# Design review: a minibinder against a bacterial GIY-YIG domain-containing protein

The target was a bacterial GIY-YIG domain-containing protein, and its sequence here may represent a single domain. The site consisted of a β-strand and the helices and loops around it.

Target sequence: MKYSYALLREGHREFYIGSTGDLRERLQQHNKGQVRSTAYRRPLRLIYYEGCLSVEDARRRERYLKTGRGGRYLKQRLASWIFEIQSNKLERH

Starting minibinder, 74 residues: MSEKQLLAKEVLQIAAKIYPEFKEAIDAFIEEFLKNPEGGEQILKAEHEGKRLYIKARLKGNYLTVQPEVEPVQ

The binder's third strand paired with the target strand through backbone hydrogen bonds to Tyr49 and Gly51. Its first helix covered target Tyr3, Leu23 and Tyr49, while its second strand met target Trp81.

Every effect on binding described here, like every structure, was predicted by computation and not measured. Each step applied one or more swaps to the best binder so far, called the reference, and was compared with it.

## The second and third strands and the target's C-terminal region

Step 1, R52H, replaced a second-strand arginine that had no lasting contact with the target. The variant showed essentially no change in predicted affinity, and the reference stood. The histidine only grazed target Arg92, probably too lightly to matter.

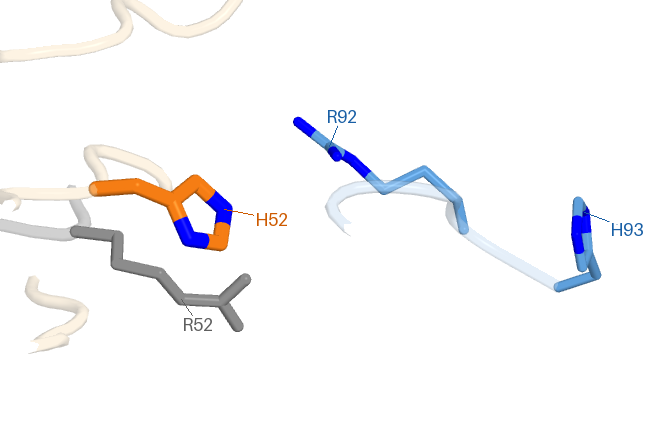
R52H near target Arg92 and His93, with the old side chain in gray, the new one in orange and target residues in blue. Dashes in these pictures mark polar contacts in a single prediction; some don't hold up in repeat predictions, and the text doesn't count them.

Step 2, E69A, removed a third-strand glutamate that lay against target Arg45 and Ile85 and formed a salt bridge with the arginine. Binding was predicted to strengthen, and the variant became the reference. Binder Ala69 nestled against target Trp81 and Ile85, and binder Glu71 also reached Ile85. A small nonpolar group apparently suited this hydrophobic patch better than a carboxylate, which is costly to shield from water even when it has a charged partner.

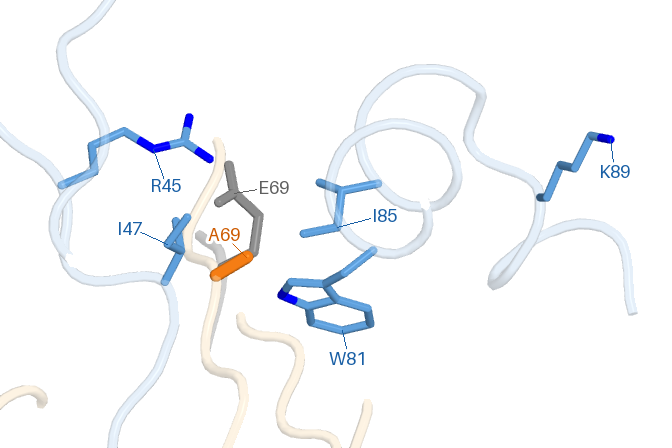
E69A among target Arg45, Ile47, Trp81, Ile85 and Lys89.

Step 3, K60E, reversed the charge of a second-strand lysine with no steady partner on the target. Predicted affinity rose above the reference, and the swap was carried forward. The glutamate formed a salt bridge with target Arg77, so charge complementarity was the likely benefit. The gain came despite the loss of contacts from binder Lys4, Leu59 and Asn62 to target Leu53.

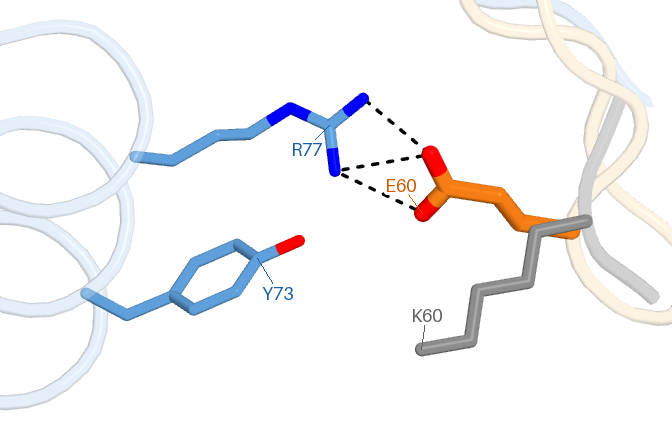
K60E beside target Tyr73 and Arg77.

## The first helix and the strand pairing

Step 4, K17E+P72K, changed a first-helix lysine that brushed target Arg24 and a third-strand proline with no regular target contact. The pair moved computed binding basically nowhere and was dropped. The glutamate still only brushed Arg24, and the new lysine found no partner. An opposite charge probably offered little at such a glancing contact.

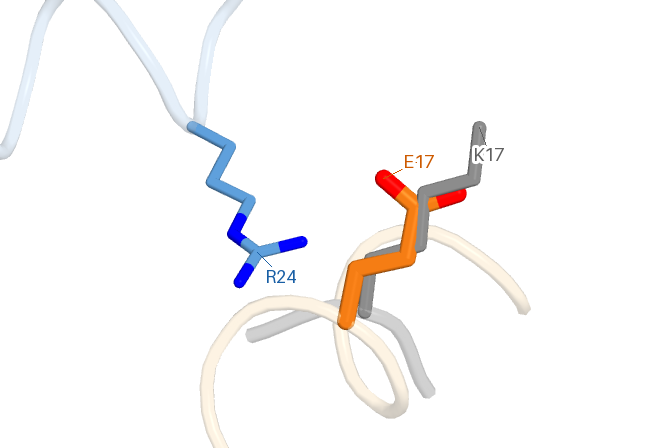
K17E near target Arg24.

Step 5, E60K+Q67A, replaced the glutamate paired with target Arg77 and a third-strand glutamine resting on target Leu78 and Trp81. Introducing both sharply lowered predicted affinity, so the reference was retained. Binder Lys60 had no steady contact, Ala67 only skimmed the target, and binder Tyr54 and Lys56 lost their packing against target Trp81. A new salt bridge from binder Glu41 to target Arg77 did not compensate. Undoing step 3 presumably explained part of the loss, and its size suggested that shortening Gln67 hurt too, although that swap was never tried alone.

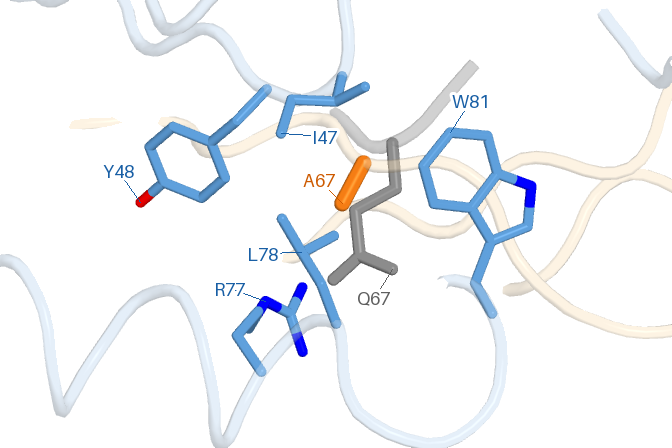
Q67A among target Ile47, Tyr48, Arg77, Leu78 and Trp81.

Step 6, V11R, changed a first-helix valine that sat against target Tyr3, Tyr49 and Gly51, its backbone hydrogen-bonded to Tyr49. Modelled binding strength shrank greatly, and the swap was rejected. The complex could not be predicted reliably, leaving the new contacts unknown. A long, charged side chain probably could not fit this closely packed spot.

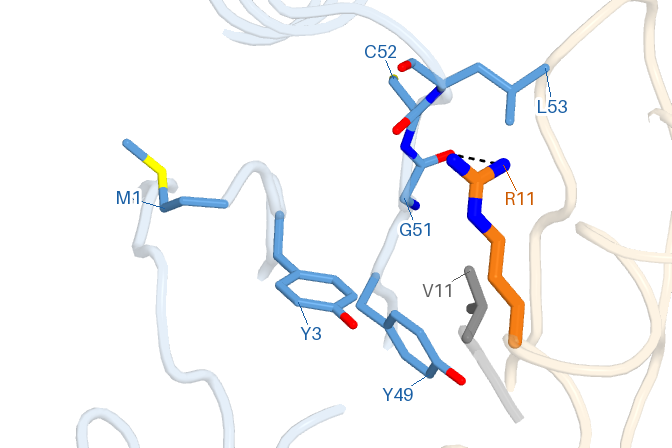
V11R with target Tyr3, Tyr49, Gly51 and their neighbours.

Step 7, T65D, altered a third-strand threonine that touched target Tyr48 and Glu50 and hydrogen-bonded to Arg77. The prediction showed no real change in affinity, and the threonine stayed. The aspartate kept the Tyr48 contact and formed a salt bridge with Arg77, while binder Glu60 lost its own. One bridge seemed simply to have replaced the other.

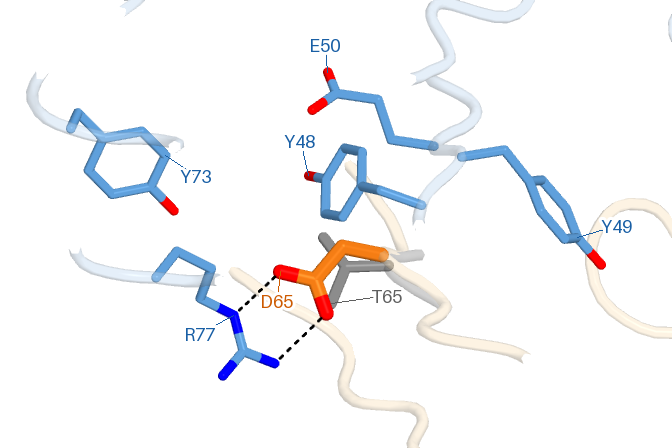
T65D beside target Tyr48, Glu50, Tyr73 and Arg77.

Step 8, V70E, replaced a third-strand valine whose backbone hydrogen-bonded to target Arg45. Binding was expected to persist much as before, so the reference held. The glutamate kept that bond but added no salt bridge. A contact made through the backbone probably depended little on the side chain.

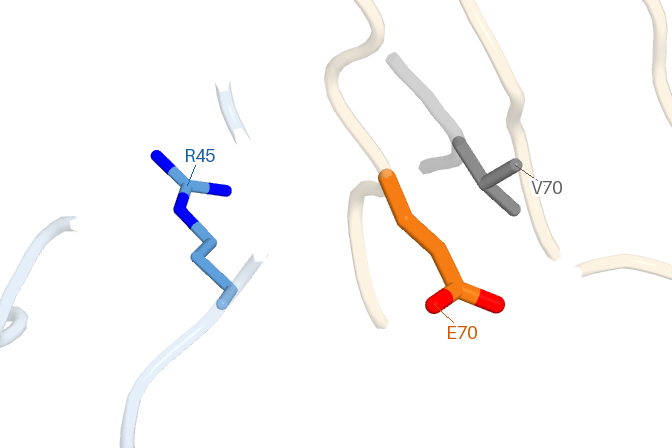
V70E next to target Arg45.

Step 9, V66A, trimmed a third-strand valine that both packed against target Tyr49 and paired with its backbone. Predicted affinity stayed about level with the reference, and the swap was not kept. Alanine preserved both interactions, which may explain why the extra bulk was dispensable.

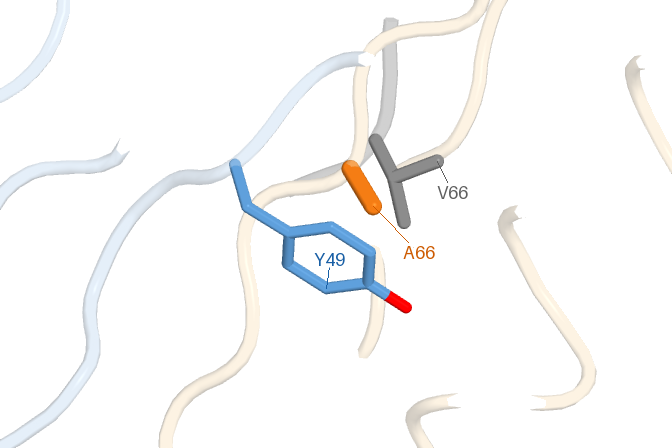
V66A against target Tyr49.

## The flanks of the site and the paired strand

Step 10, E10I+Y54T, changed a first-helix glutamate lying on target Met1 and a second-strand tyrosine lying on target Trp81. Together the swaps pushed computed binding upward, and both entered the reference. Each new residue kept its predecessor's partner, while binder Leu7 lost contact with target Met1 and binder Val11 with target Tyr3. Isoleucine may have been a better neighbour for the nonpolar methionine, but the contacts did not explain the gain, and neither swap could be credited alone.

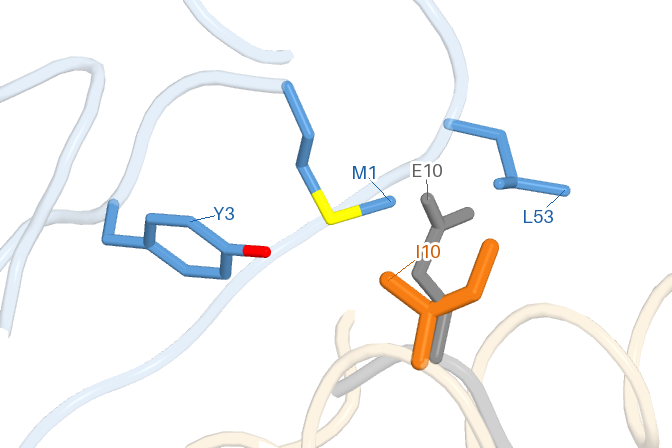
E10I with target Met1, Tyr3 and Leu53.

Step 11, A15S, added a hydroxyl to a first-helix alanine whose backbone hydrogen-bonded to target Tyr49. The binder kept roughly the same predicted affinity, and the reference was unchanged. Serine retained that bond and added a side-chain hydrogen bond to Tyr49, which perhaps only repaid the cost of taking the hydroxyl out of water.

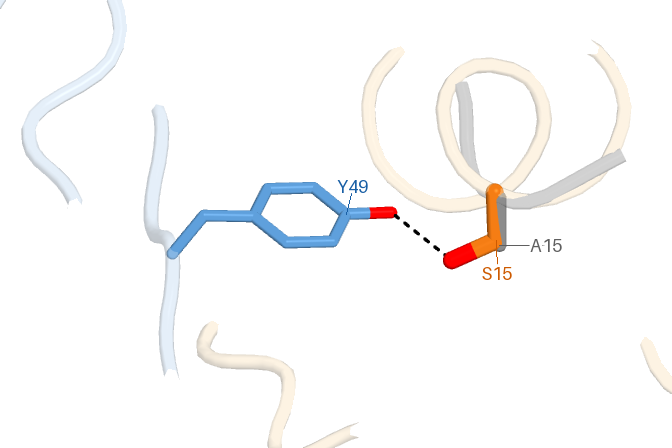
A15S beside target Tyr49.

Step 12, E71Q, neutralised a third-strand glutamate that formed a salt bridge with target Arg45. Modelled binding strength held about steady, and the swap was set aside. The glutamine instead lay against target Asn88 and hydrogen-bonded to it, apparently an even trade.

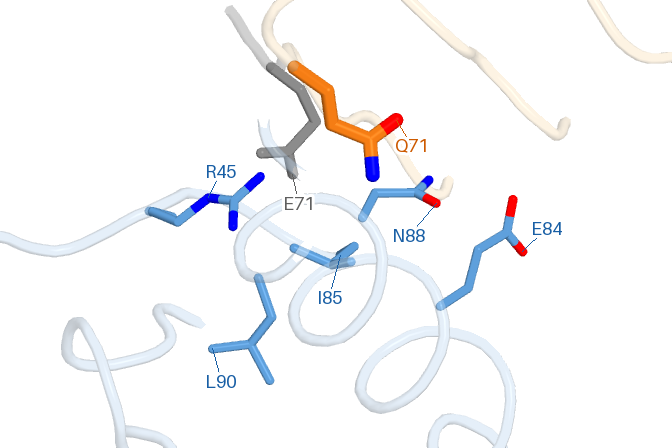
E71Q among target Arg45, Glu84, Ile85, Asn88 and Leu90.

Step 13, L64T+E71Y, replaced a third-strand leucine paired with the backbone of target Gly51, along with the same glutamate bridged to target Arg45. No appreciable change in affinity was predicted, and neither swap was kept. The threonine maintained the backbone pairing, and the tyrosine leaned on target Ile85 and Asn88. Together with step 12, this suggested that the Arg45 salt bridge was replaceable.

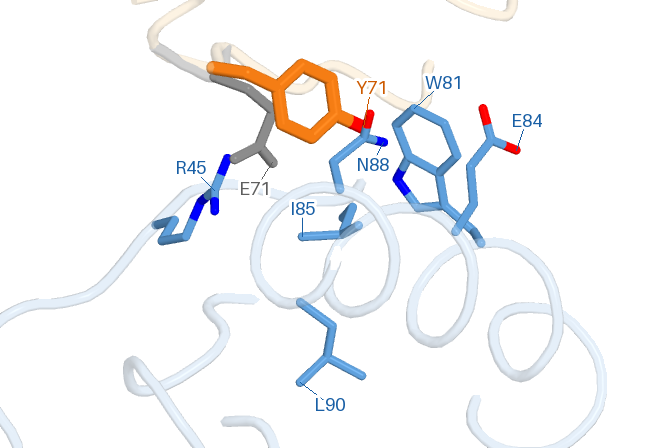
E71Y with target Arg45, Trp81, Ile85 and Asn88.

Step 14, N62M, changed a loop asparagine in faint contact with target Gly51, Cys52 and Asp57. With the swap applied, binding was expected to remain much the same, and the reference stood. The methionine rested against Asp57, a charged partner that probably offered little to a nonpolar side chain.

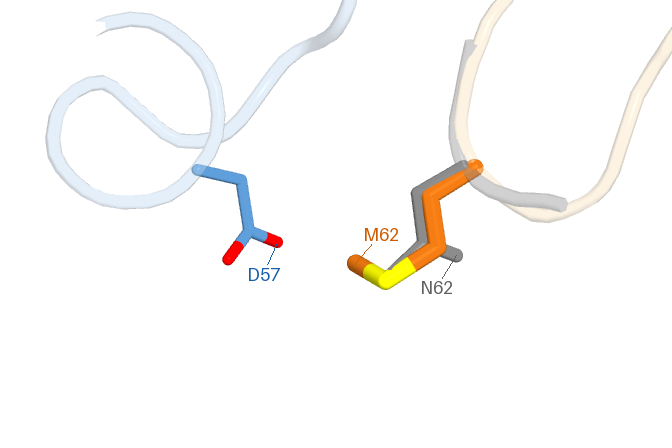
N62M near target Asp57.

Step 15, P68V, replaced a third-strand proline seated on target Leu46 and Ile47. The variant's computed affinity remained close to that of the reference, so proline was retained. Valine kept the packing and added a backbone hydrogen bond with Ile47, plausibly using the amide hydrogen that proline lacks. The contacts did not reveal why this brought no benefit.

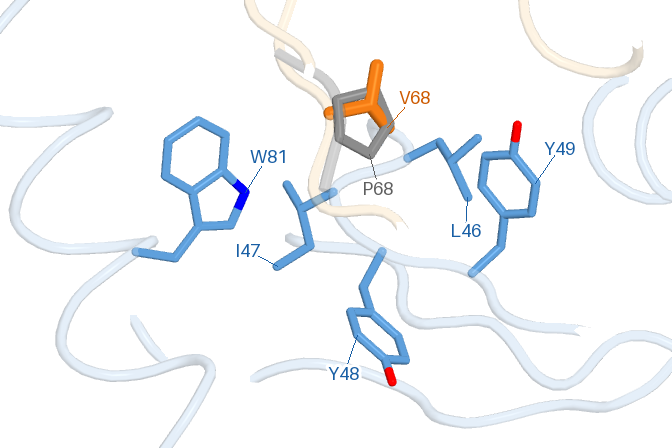
P68V alongside target Leu46, Ile47, Tyr48, Tyr49 and Trp81.

## The surfaces around target Gly51 and Trp81

Step 16, L7Y+V11L, enlarged two residues of the first helix. The leucine had touched target Cys52 and Leu53, and the valine target Tyr49 and Gly51. The pair pushed predicted binding downward and was discarded. Binder Tyr7 now met target Met1 and Leu53, and binder Ile10 lost its Met1 contact. Binder Leu11 lay against target Tyr3 and Gly51, keeping its backbone bond to Tyr49 but no longer packing there. Crowding at position 11 would also fit step 6, although the new tyrosine could equally have been responsible.

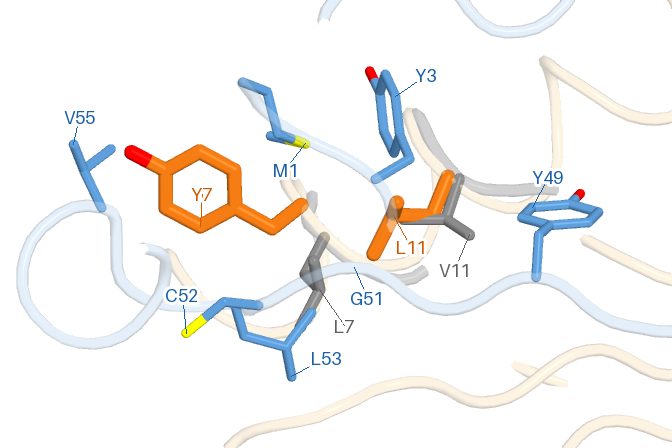
L7Y+V11L with target Met1, Tyr3, Tyr49, Gly51, Cys52 and Leu53.

Step 17, T54L, changed the second-strand threonine resting on target Trp81. Introducing leucine left predicted affinity about where it was, and the reference held. The leucine also packed against Trp81, while binder Val70 lost its backbone bond to target Arg45. Tyrosine, threonine and leucine had all reached the tryptophan, suggesting that this contact accepted several shapes.

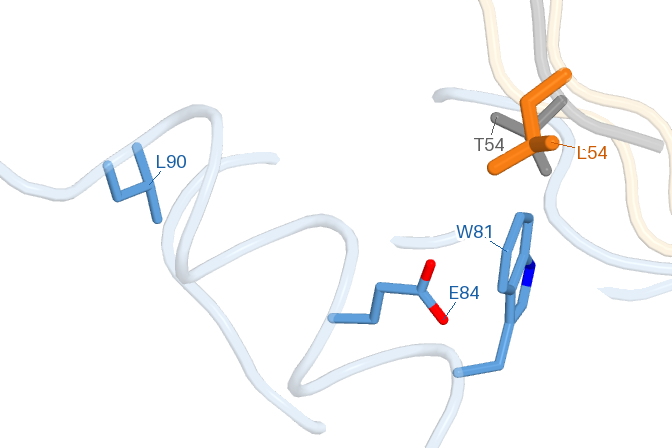
T54L beside target Trp81, Glu84 and Leu90.

## The whole interface

The best design was the reference set in step 10, carrying E10I+Y54T+K60E+E69A. It was predicted to bind far better than the start, and its interface was modelled with confidence.

Final sequence: MSEKQLLAKIVLQIAAKIYPEFKEAIDAFIEEFLKNPEGGEQILKAEHEGKRLTIKARLEGNYLTVQPAVEPVQ

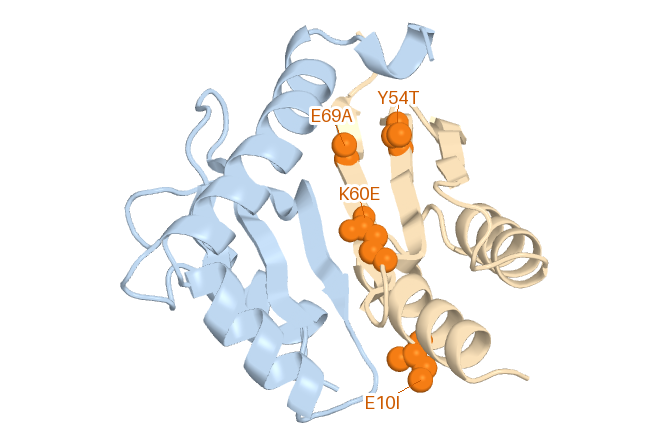
The final complex, with the target in pale blue, the binder in pale orange and side chains that differ from the start as orange spheres.

The predictions favored a binder whose positions 64 and 66 paired with the backbone of target Gly51 and Tyr49, supported by nonpolar helix residues at 7, 10, 11, 14 and 18. At position 11, the compact valine fared best. Facing the target's C-terminal helices, they favored a small nonpolar residue at binder position 69 against Trp81 and Ile85, an acid at 60 for Arg77, and probably glutamine at 67 against Trp81. Binder Ile10 and Thr54 were favored as a pair.

The predictions argued against arginine at binder position 11, enlarging 7 and 11 together, and giving up the acid at 60, especially with Gln67 shortened too. The swaps tried at 15, 17, 52, 62, 64 to 66, 68 and 70 to 72 were tolerated without gain, even those that added a hydrogen bond.